# Designing a minibinder against an ArsR family regulator

The target is an ArsR family transcriptional regulator from Halobacteria.

Target sequence: MPTEIKRDGPENDDAYSDDAPLTHVFGESGKVKILSALLSERDHDLTISDIHKISGVARSTVYENIGELQEMGLVVKTRERGGSQMYQINTDNEIVDHISKVEELAFERLLELER

Starting binder: SEEIRELIEEIIEELEEIAEELEDEEVREEFRRRIGHLGVRELYEILQEEVDEEPGNEELKRAVRRFWYALALLRSSHSIGALIIALENVKEAV

The predicted pose of the binder on its target:
């Protein structure tokens, strides 16, 4: 087991994806927030419930968007645990590599704007 | 609170020492383990409790959220410098 950091982020109203760097570049769509959540946990697969909690996006919106992210090859299904399908960001996809770089640069810019 | 600011300052000093060892290299797994042993996860939990106790303090809430993002980005080879800056912003907001 890798040394996992517990991922108990803020409550739904203040979910991590609400101020995620990608939203400052692309807007606050559910798809962008879902991607941000999966990128923040890139070493782990997540259930829909995990994605909901981290992204702040309603479960119904996660269900509506996850399929398109899979079709673009950005997200993969990994396994089922206890009847729940798990999902993970696809780090083998060059699109994900470039999105990750955008996220990193946007984050650095956000820090500069604070001071 | 002053106690939290002092803890943040101690962690920043340790991170700066690690950053000098890295120089211009990306963060490696060994350094991530060292950063974890500084108690950054425990610090995050303390700070989240402070946010919960001050629900109207949007500056603190934002700074703590960005500290979390800095921790998450370390796993994608992001430099330790962003983590240091995020903690400095938390220190100013506390």
């Amino acid at each position: 087991m890798p040394t996992e950091i517990k991922r108990d982020g803020p409550e739904n109203d203040d979910a991590y994806s609400d101020d995620a760097p990608l939203t400052h570049v692309f807007g606050e769509s559910g798809k962008v927030k879902i991607l941000s959540a999966l990128l923040s946990e890139r070493d782990h697969d997540l259930t829909i419930s995990d994605i909901h909690k981290i992204s702040g996006v309603a479960r119904s919106t996660v269900y509506e968007n996850i399929g398109e992210l899979q079709e673009m090859g950005l997200v993969v299904k990994t396994r089922e645990r206890g009847g729940s399908q798990m999902y993970q960001i696809n780090t083998d996809n060059e699109i994900v590599d470039h999105i990750s770089k955008v996220e990193e640069l946007a984050f650095e810019r956000l820090l500069e704007l604070e001071r | 609170s002053e106690e939290i600011r002092e803890l943040i300052e101690e962690i920043i000093e340790e991170l700066e020492e690690i950053a000098e060892e890295l120089e211009d290299e990306e963060v490696r797994e060994e350094f991530r383990r060292r950063i974890g042993h500084l108690g950054v996860r425990e610090l995050y939990e303390i700070l989240q409790e402070e946010v919960d106790e001050e629900p109207g303090n949007e500056e603190l809430k934002r700074a703590v959220r960005r500290f979390w993002y800095a921790l998450a980005l370390l796993r994608s080879s992001h430099s330790i410098g962003a983590l240091i800056i995020a903690l400095e912003n938390v220190k100013e907001a506390v």

Nothing here was tested at the bench: all structures and effects on binding are computed predictions.

## Candidate 1

Problem: Binder R41, in helix 3, grazes target I5. In helix 4, A70 rests on target F107, and L73 on E103 and F107. How does R41->T/A70->P/L73->F change predicted affinity?

Solution: It probably lowers it, and no reliable binding arrangement emerges. Proline may distort helix 4, though no mutation is tested alone here.

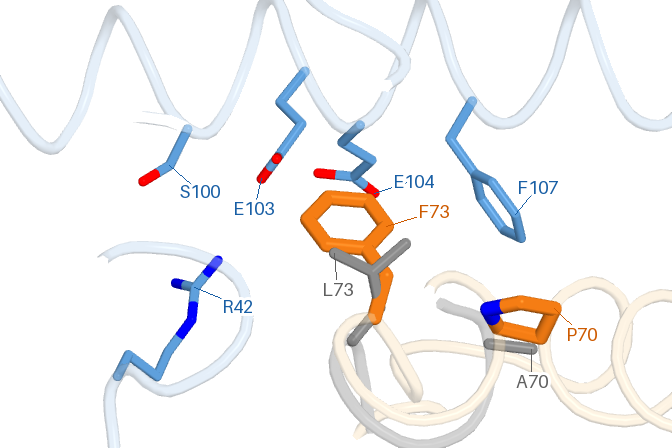
L73->F and A70->P near target E103 and F107, with old side chains gray, new ones orange and target residues blue. Here and below, any dashes link polar atoms that lie close in one sampled model; the text follows the consensus of the predictions, so the two can differ.

## Candidate 2

Problem: What is the expected net effect on binding of A70->Q alone, where alanine meets target F107?

Solution: A predicted loss, with the binder's placement uncertain. There may be too little room beside the ring for glutamine.

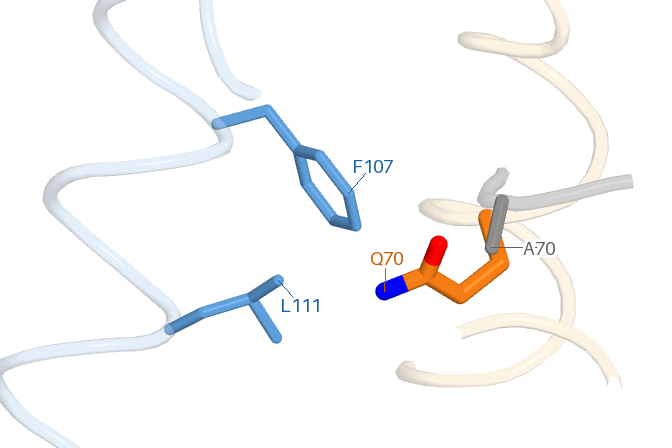
A70->Q with target F107 and L111.

## Candidate 3

Problem: Binder R66, in helix 4, forms salt bridges with target D19 and E114 and leans on F107. L73 also touches F107, while I85, in helix 5, meets target L111. Does R66->N/L73->K/I85->F disrupt modelled association?

Solution: Yes, and no dependable complex is predicted. Asparagine cannot supply arginine's salt bridges, but any of these mutations could be responsible.

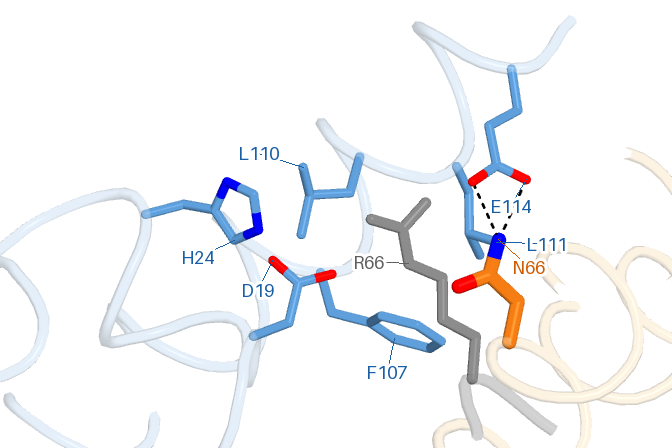
R66->N with target D19, F107 and E114.

## Candidate 4

Problem: Binder H78, in helix 5, lies against target E108. How does H78->I change predicted affinity?

Solution: It probably leaves it about unchanged, so the incumbent, the best design so far, stays. Isoleucine only brushes target E104 and E108, suggesting this contact contributes little.

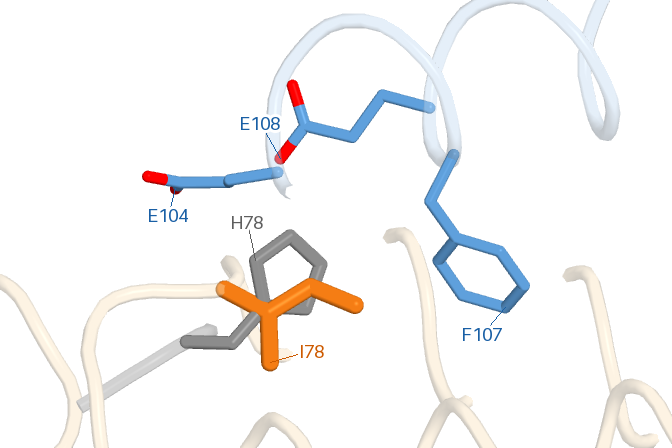
H78->I with target E104, F107 and E108.

## Candidate 5

Problem: Binder Y44, in helix 3, skims target D8 and G9, A70 touches F107, and N89, in helix 5, skims L111 and E114. What net effect is expected from Y44->F/A70->M/N89->S?

Solution: A predicted loss of binding, without a trustworthy placement. Crowding at position 70 would fit the glutamine result, although the other mutations may contribute.

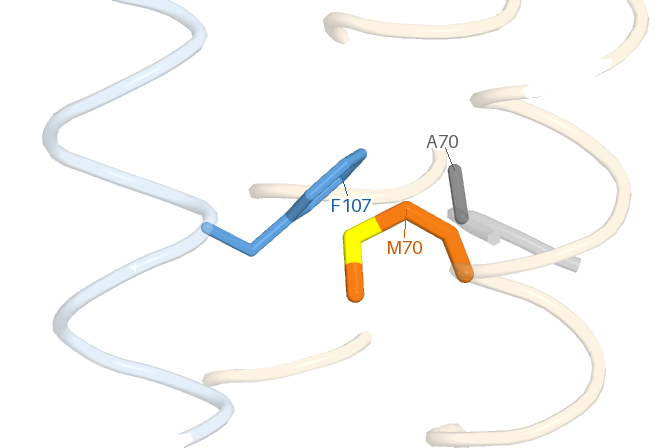
A70->M beside target F107.

## Candidate 6

Problem: Binder Y69, in helix 4, hydrogen-bonds to the backbone of target Y16 and packs against Y16, A20, P21 and F107. Does Y69->Q disrupt modelled association?

Solution: No, association is predicted to improve greatly, and this becomes the incumbent. Glutamine still touches target Y16, P21 and F107 but bonds to the D19 backbone. Binder R65 and R66 gain backbone bonds to target D18 and D19, respectively. A slimmer, neutral amide may let this loop settle against the helix.

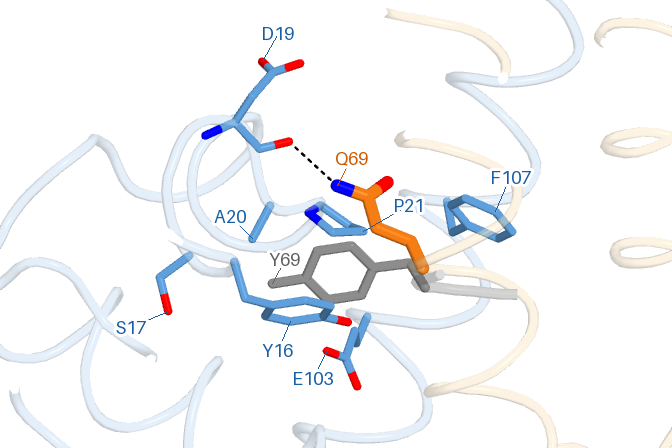
Y69->Q with target Y16, D19, P21 and F107.

## Candidate 7

Problem: Binder R66 pairs with target D19 and E114, W68 in the same helix covers A15 and Y16, and Q69 bonds to the D19 backbone. How does R66->E/W68->I/Q69->I change predicted affinity?

Solution: It probably lowers it sharply. Binder E66 loses the salt bridges and puts negative charge near target E114, I68 hardly reaches Y16, and I69 keeps its packing without the hydrogen bond. Repulsion and lost anchoring plausibly combine.

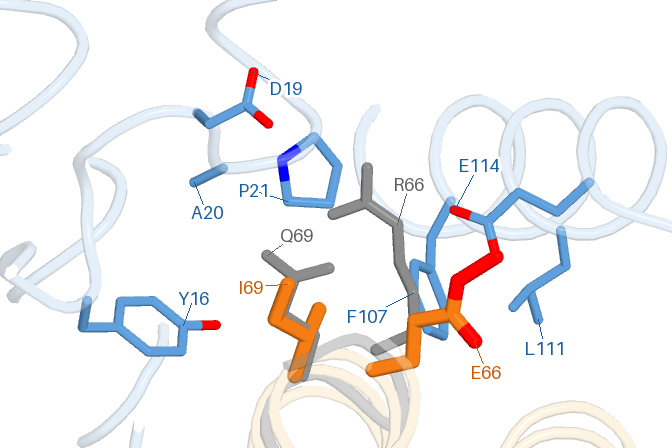
R66->E and Q69->I with target Y16, D19, F107 and E114.

## Candidate 8

Problem: Binder A82, in helix 5, touches target F107. What is the expected net effect of A82->L?

Solution: A predicted gain in binding, which is carried forward. Leucine reaches target E108 and L111 as well as F107, probably filling nonpolar space that alanine leaves empty. Binder R66 also picks up target L110.

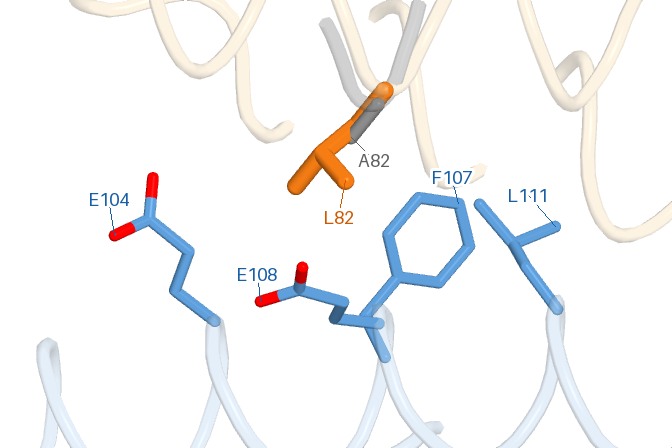
A82->L with target F107, E108 and L111.

## Candidate 9

Problem: Binder W68 bonds to the backbone of target I5 and lies across I5, R7, A15 and Y16. Does W68->E disrupt modelled association?

Solution: No, it is essentially unaffected, and the incumbent stays. Glutamate retains only the contact with target Y16, so tryptophan's broad coverage appears dispensable.

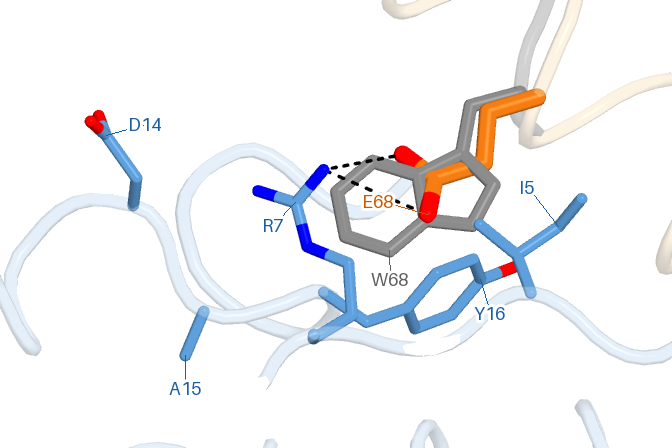
W68->E with target I5, R7, A15 and Y16.

## Candidate 10

Problem: Binder R41 grazes target M1, and L73 packs against E103 and F107. Binder R75, in a loop, pairs with target E103 but sits near positively charged R42. How does R41->H/L73->E/R75->A change predicted affinity?

Solution: It probably lowers it substantially. Binder E73 bonds to target Y16 and pairs with R42, yet lies near acidic E103. A75 loses the E103 salt bridge, and H41 only skims target E4 and I5. Unfavorable charge around E103 may outweigh the new bonds, though no mutation is isolated.

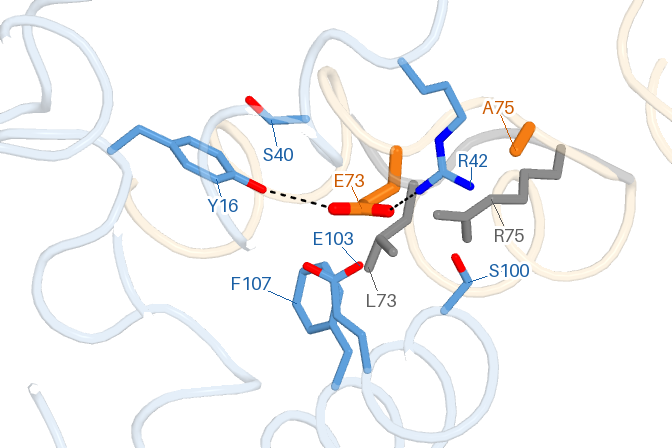
L73->E and R75->A with target Y16, R42, E103 and F107.

## Candidate 11

Problem: Binder Q69 touches target Y16, P21 and F107 and bonds to the D19 backbone. What net effect is expected from Q69->D?

Solution: A large predicted loss of binding. Aspartate bonds to target Y16 and touches F107 but gives up D19 and P21, while binder R65 loses its backbone bonds to A15 and D18. A short, negative side chain probably suits this acidic loop poorly.

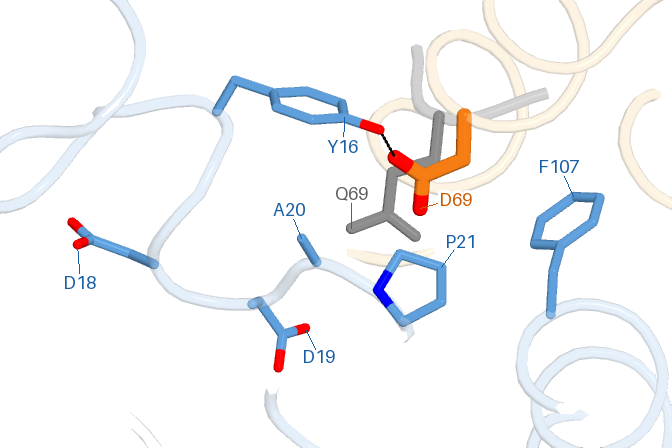
Q69->D with target Y16, D19, P21 and F107.

## Candidate 12

Problem: Starting from the same glutamine, bonded to the target D19 backbone, does Q69->R disrupt modelled association?

Solution: Yes, severely in the prediction. Arginine bonds to the backbone of target Y16 and D18, but the binder shifts and its R66 loses hold of D19. Despite a complementary charge, arginine may be too long here.

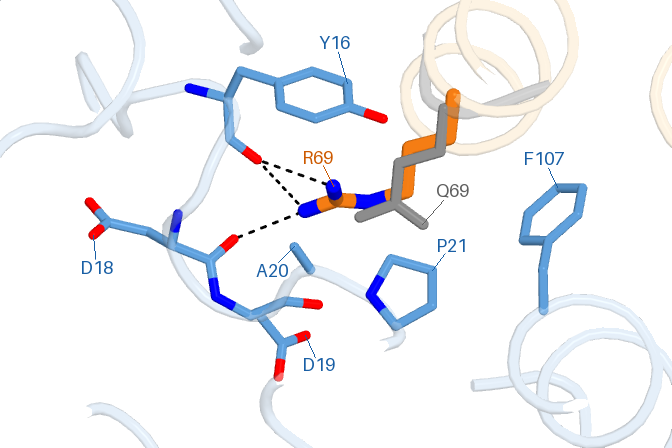
Q69->R with target Y16, D18, D19 and F107.

## Candidate 13

Problem: Binder R41 grazes target M1, R66 links D19 and E114, and L82 rests on F107, E108 and L111. How does R41->K/R66->K/L82->Y change predicted affinity?

Solution: It probably lowers it markedly. Binder K66 stays positive but loses the salt bridges and the backbone bond to target D19. Y82 extends to target E104, and K41 brushes E4. Arginine's branched tip may be needed at 66, or tyrosine may be too bulky at 82.

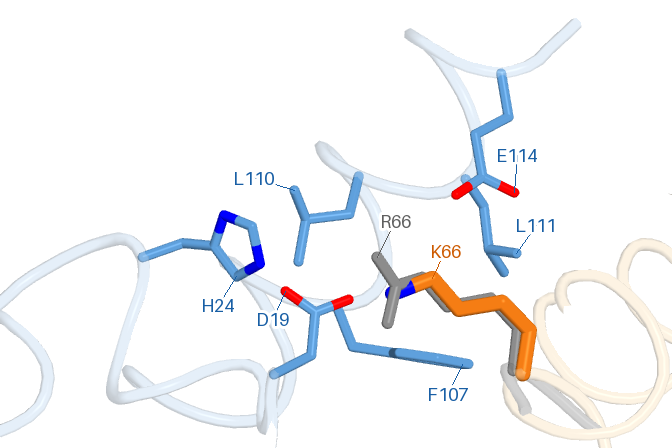
R66->K with target D19, F107, L110 and E114.

## Candidate 14

Problem: In helix 4, binder R65 bonds to the backbone of target A15 and D18, A70 touches F107, and A72 touches Y16 and S40. What net effect is expected from R65->K/A70->G/A72->K?

Solution: A predicted gain in binding, making this the incumbent. Binder K65 adds a backbone bond to target Y16, G70 barely meets F107, and K72 keeps alanine's contacts while forming a salt bridge with target E41. That pairing or extra room beside F107 could help, but this comparison cannot assign credit.

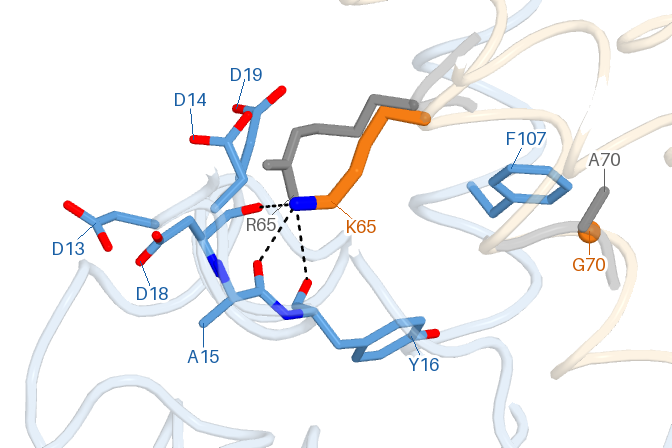
R65->K and A70->G with target A15, Y16, D18 and F107.

## Candidate 15

Problem: Binder R41 now has no consistent target contact. Does R41->I disrupt modelled association?

Solution: No, it is about the same, and the incumbent stays. Isoleucine touches target T3, but this contact near the chain's end seems to add little.

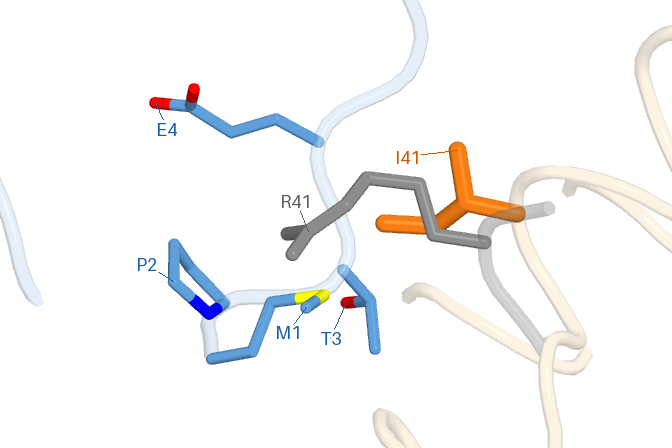
R41->I with target M1, P2, T3 and E4.

## Candidate 16

Problem: Binder K65 bonds to the backbone of target A15, Y16 and D18. How does K65->R change predicted affinity?

Solution: It probably leaves it about unchanged, so lysine stays. Arginine keeps the bonds to target A15 and D18, trading Y16 for a salt bridge with D14. With either residue serving, candidate 14's gain likely comes from position 70, 72 or both.

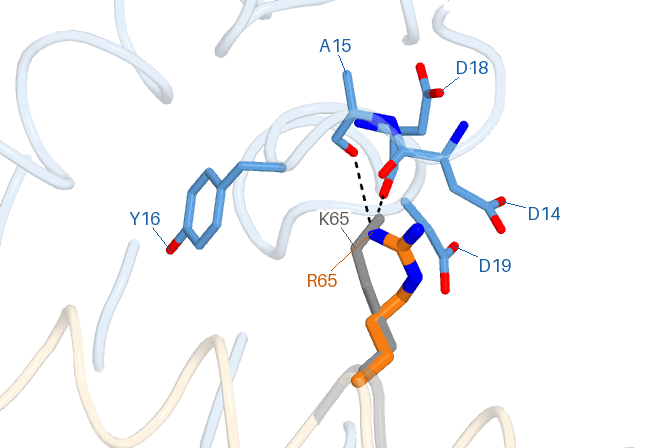
K65->R with target D14, A15, Y16 and D18.

## What the predictions favor

The best design is candidate 14, carrying R65->K/Y69->Q/A70->G/A72->K/A82->L. Its interface is modelled confidently, and it is predicted to bind far better than the start.

Final binder: SEEIRELIEEIIEELEEIAEELEDEEVREEFRRRIGHLGVRELYEILQEEVDEEPGNEELKRAVKRFWQGLKLLRSSHSIGLLIIALENVKEAV

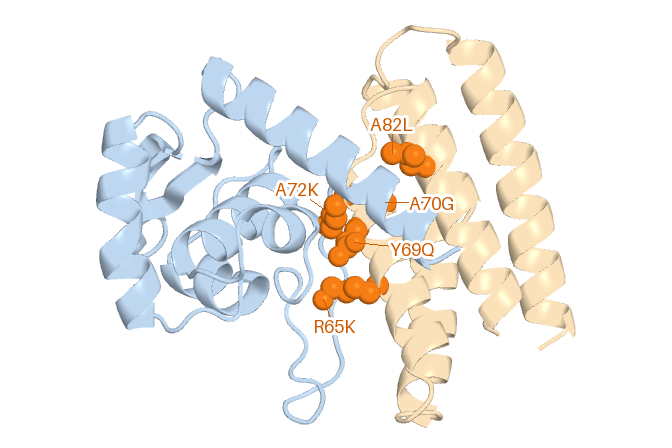
The final complex, with the target pale blue, the binder pale orange and side chains that differ from the start as orange spheres.

Binder helices 4 and 5 carry the interface, engaging the target's loop from A15 to D19 and its helical face around F107 and L111. Toward the loop, the predictions favor hydrogen bonds to backbone: lysine or arginine at binder position 65, arginine at 66, which also reaches target E114, and neutral glutamine at 69. Toward the helix, they favor leucine at 82, alongside the retained L73 and I85. Position 70 appears to need a small residue, and lysine at 72 complements target E41, though glycine at 70 and that lysine are only tested together.

Binder positions 41, 68 and 78 tolerate the single substitutions tried. The predictions argue against tyrosine, aspartate or arginine at 69 and larger side chains at 70. Less certainly, since these changes come in combinations, they also discourage replacing R66 or placing acidic residues against target E103 and E114.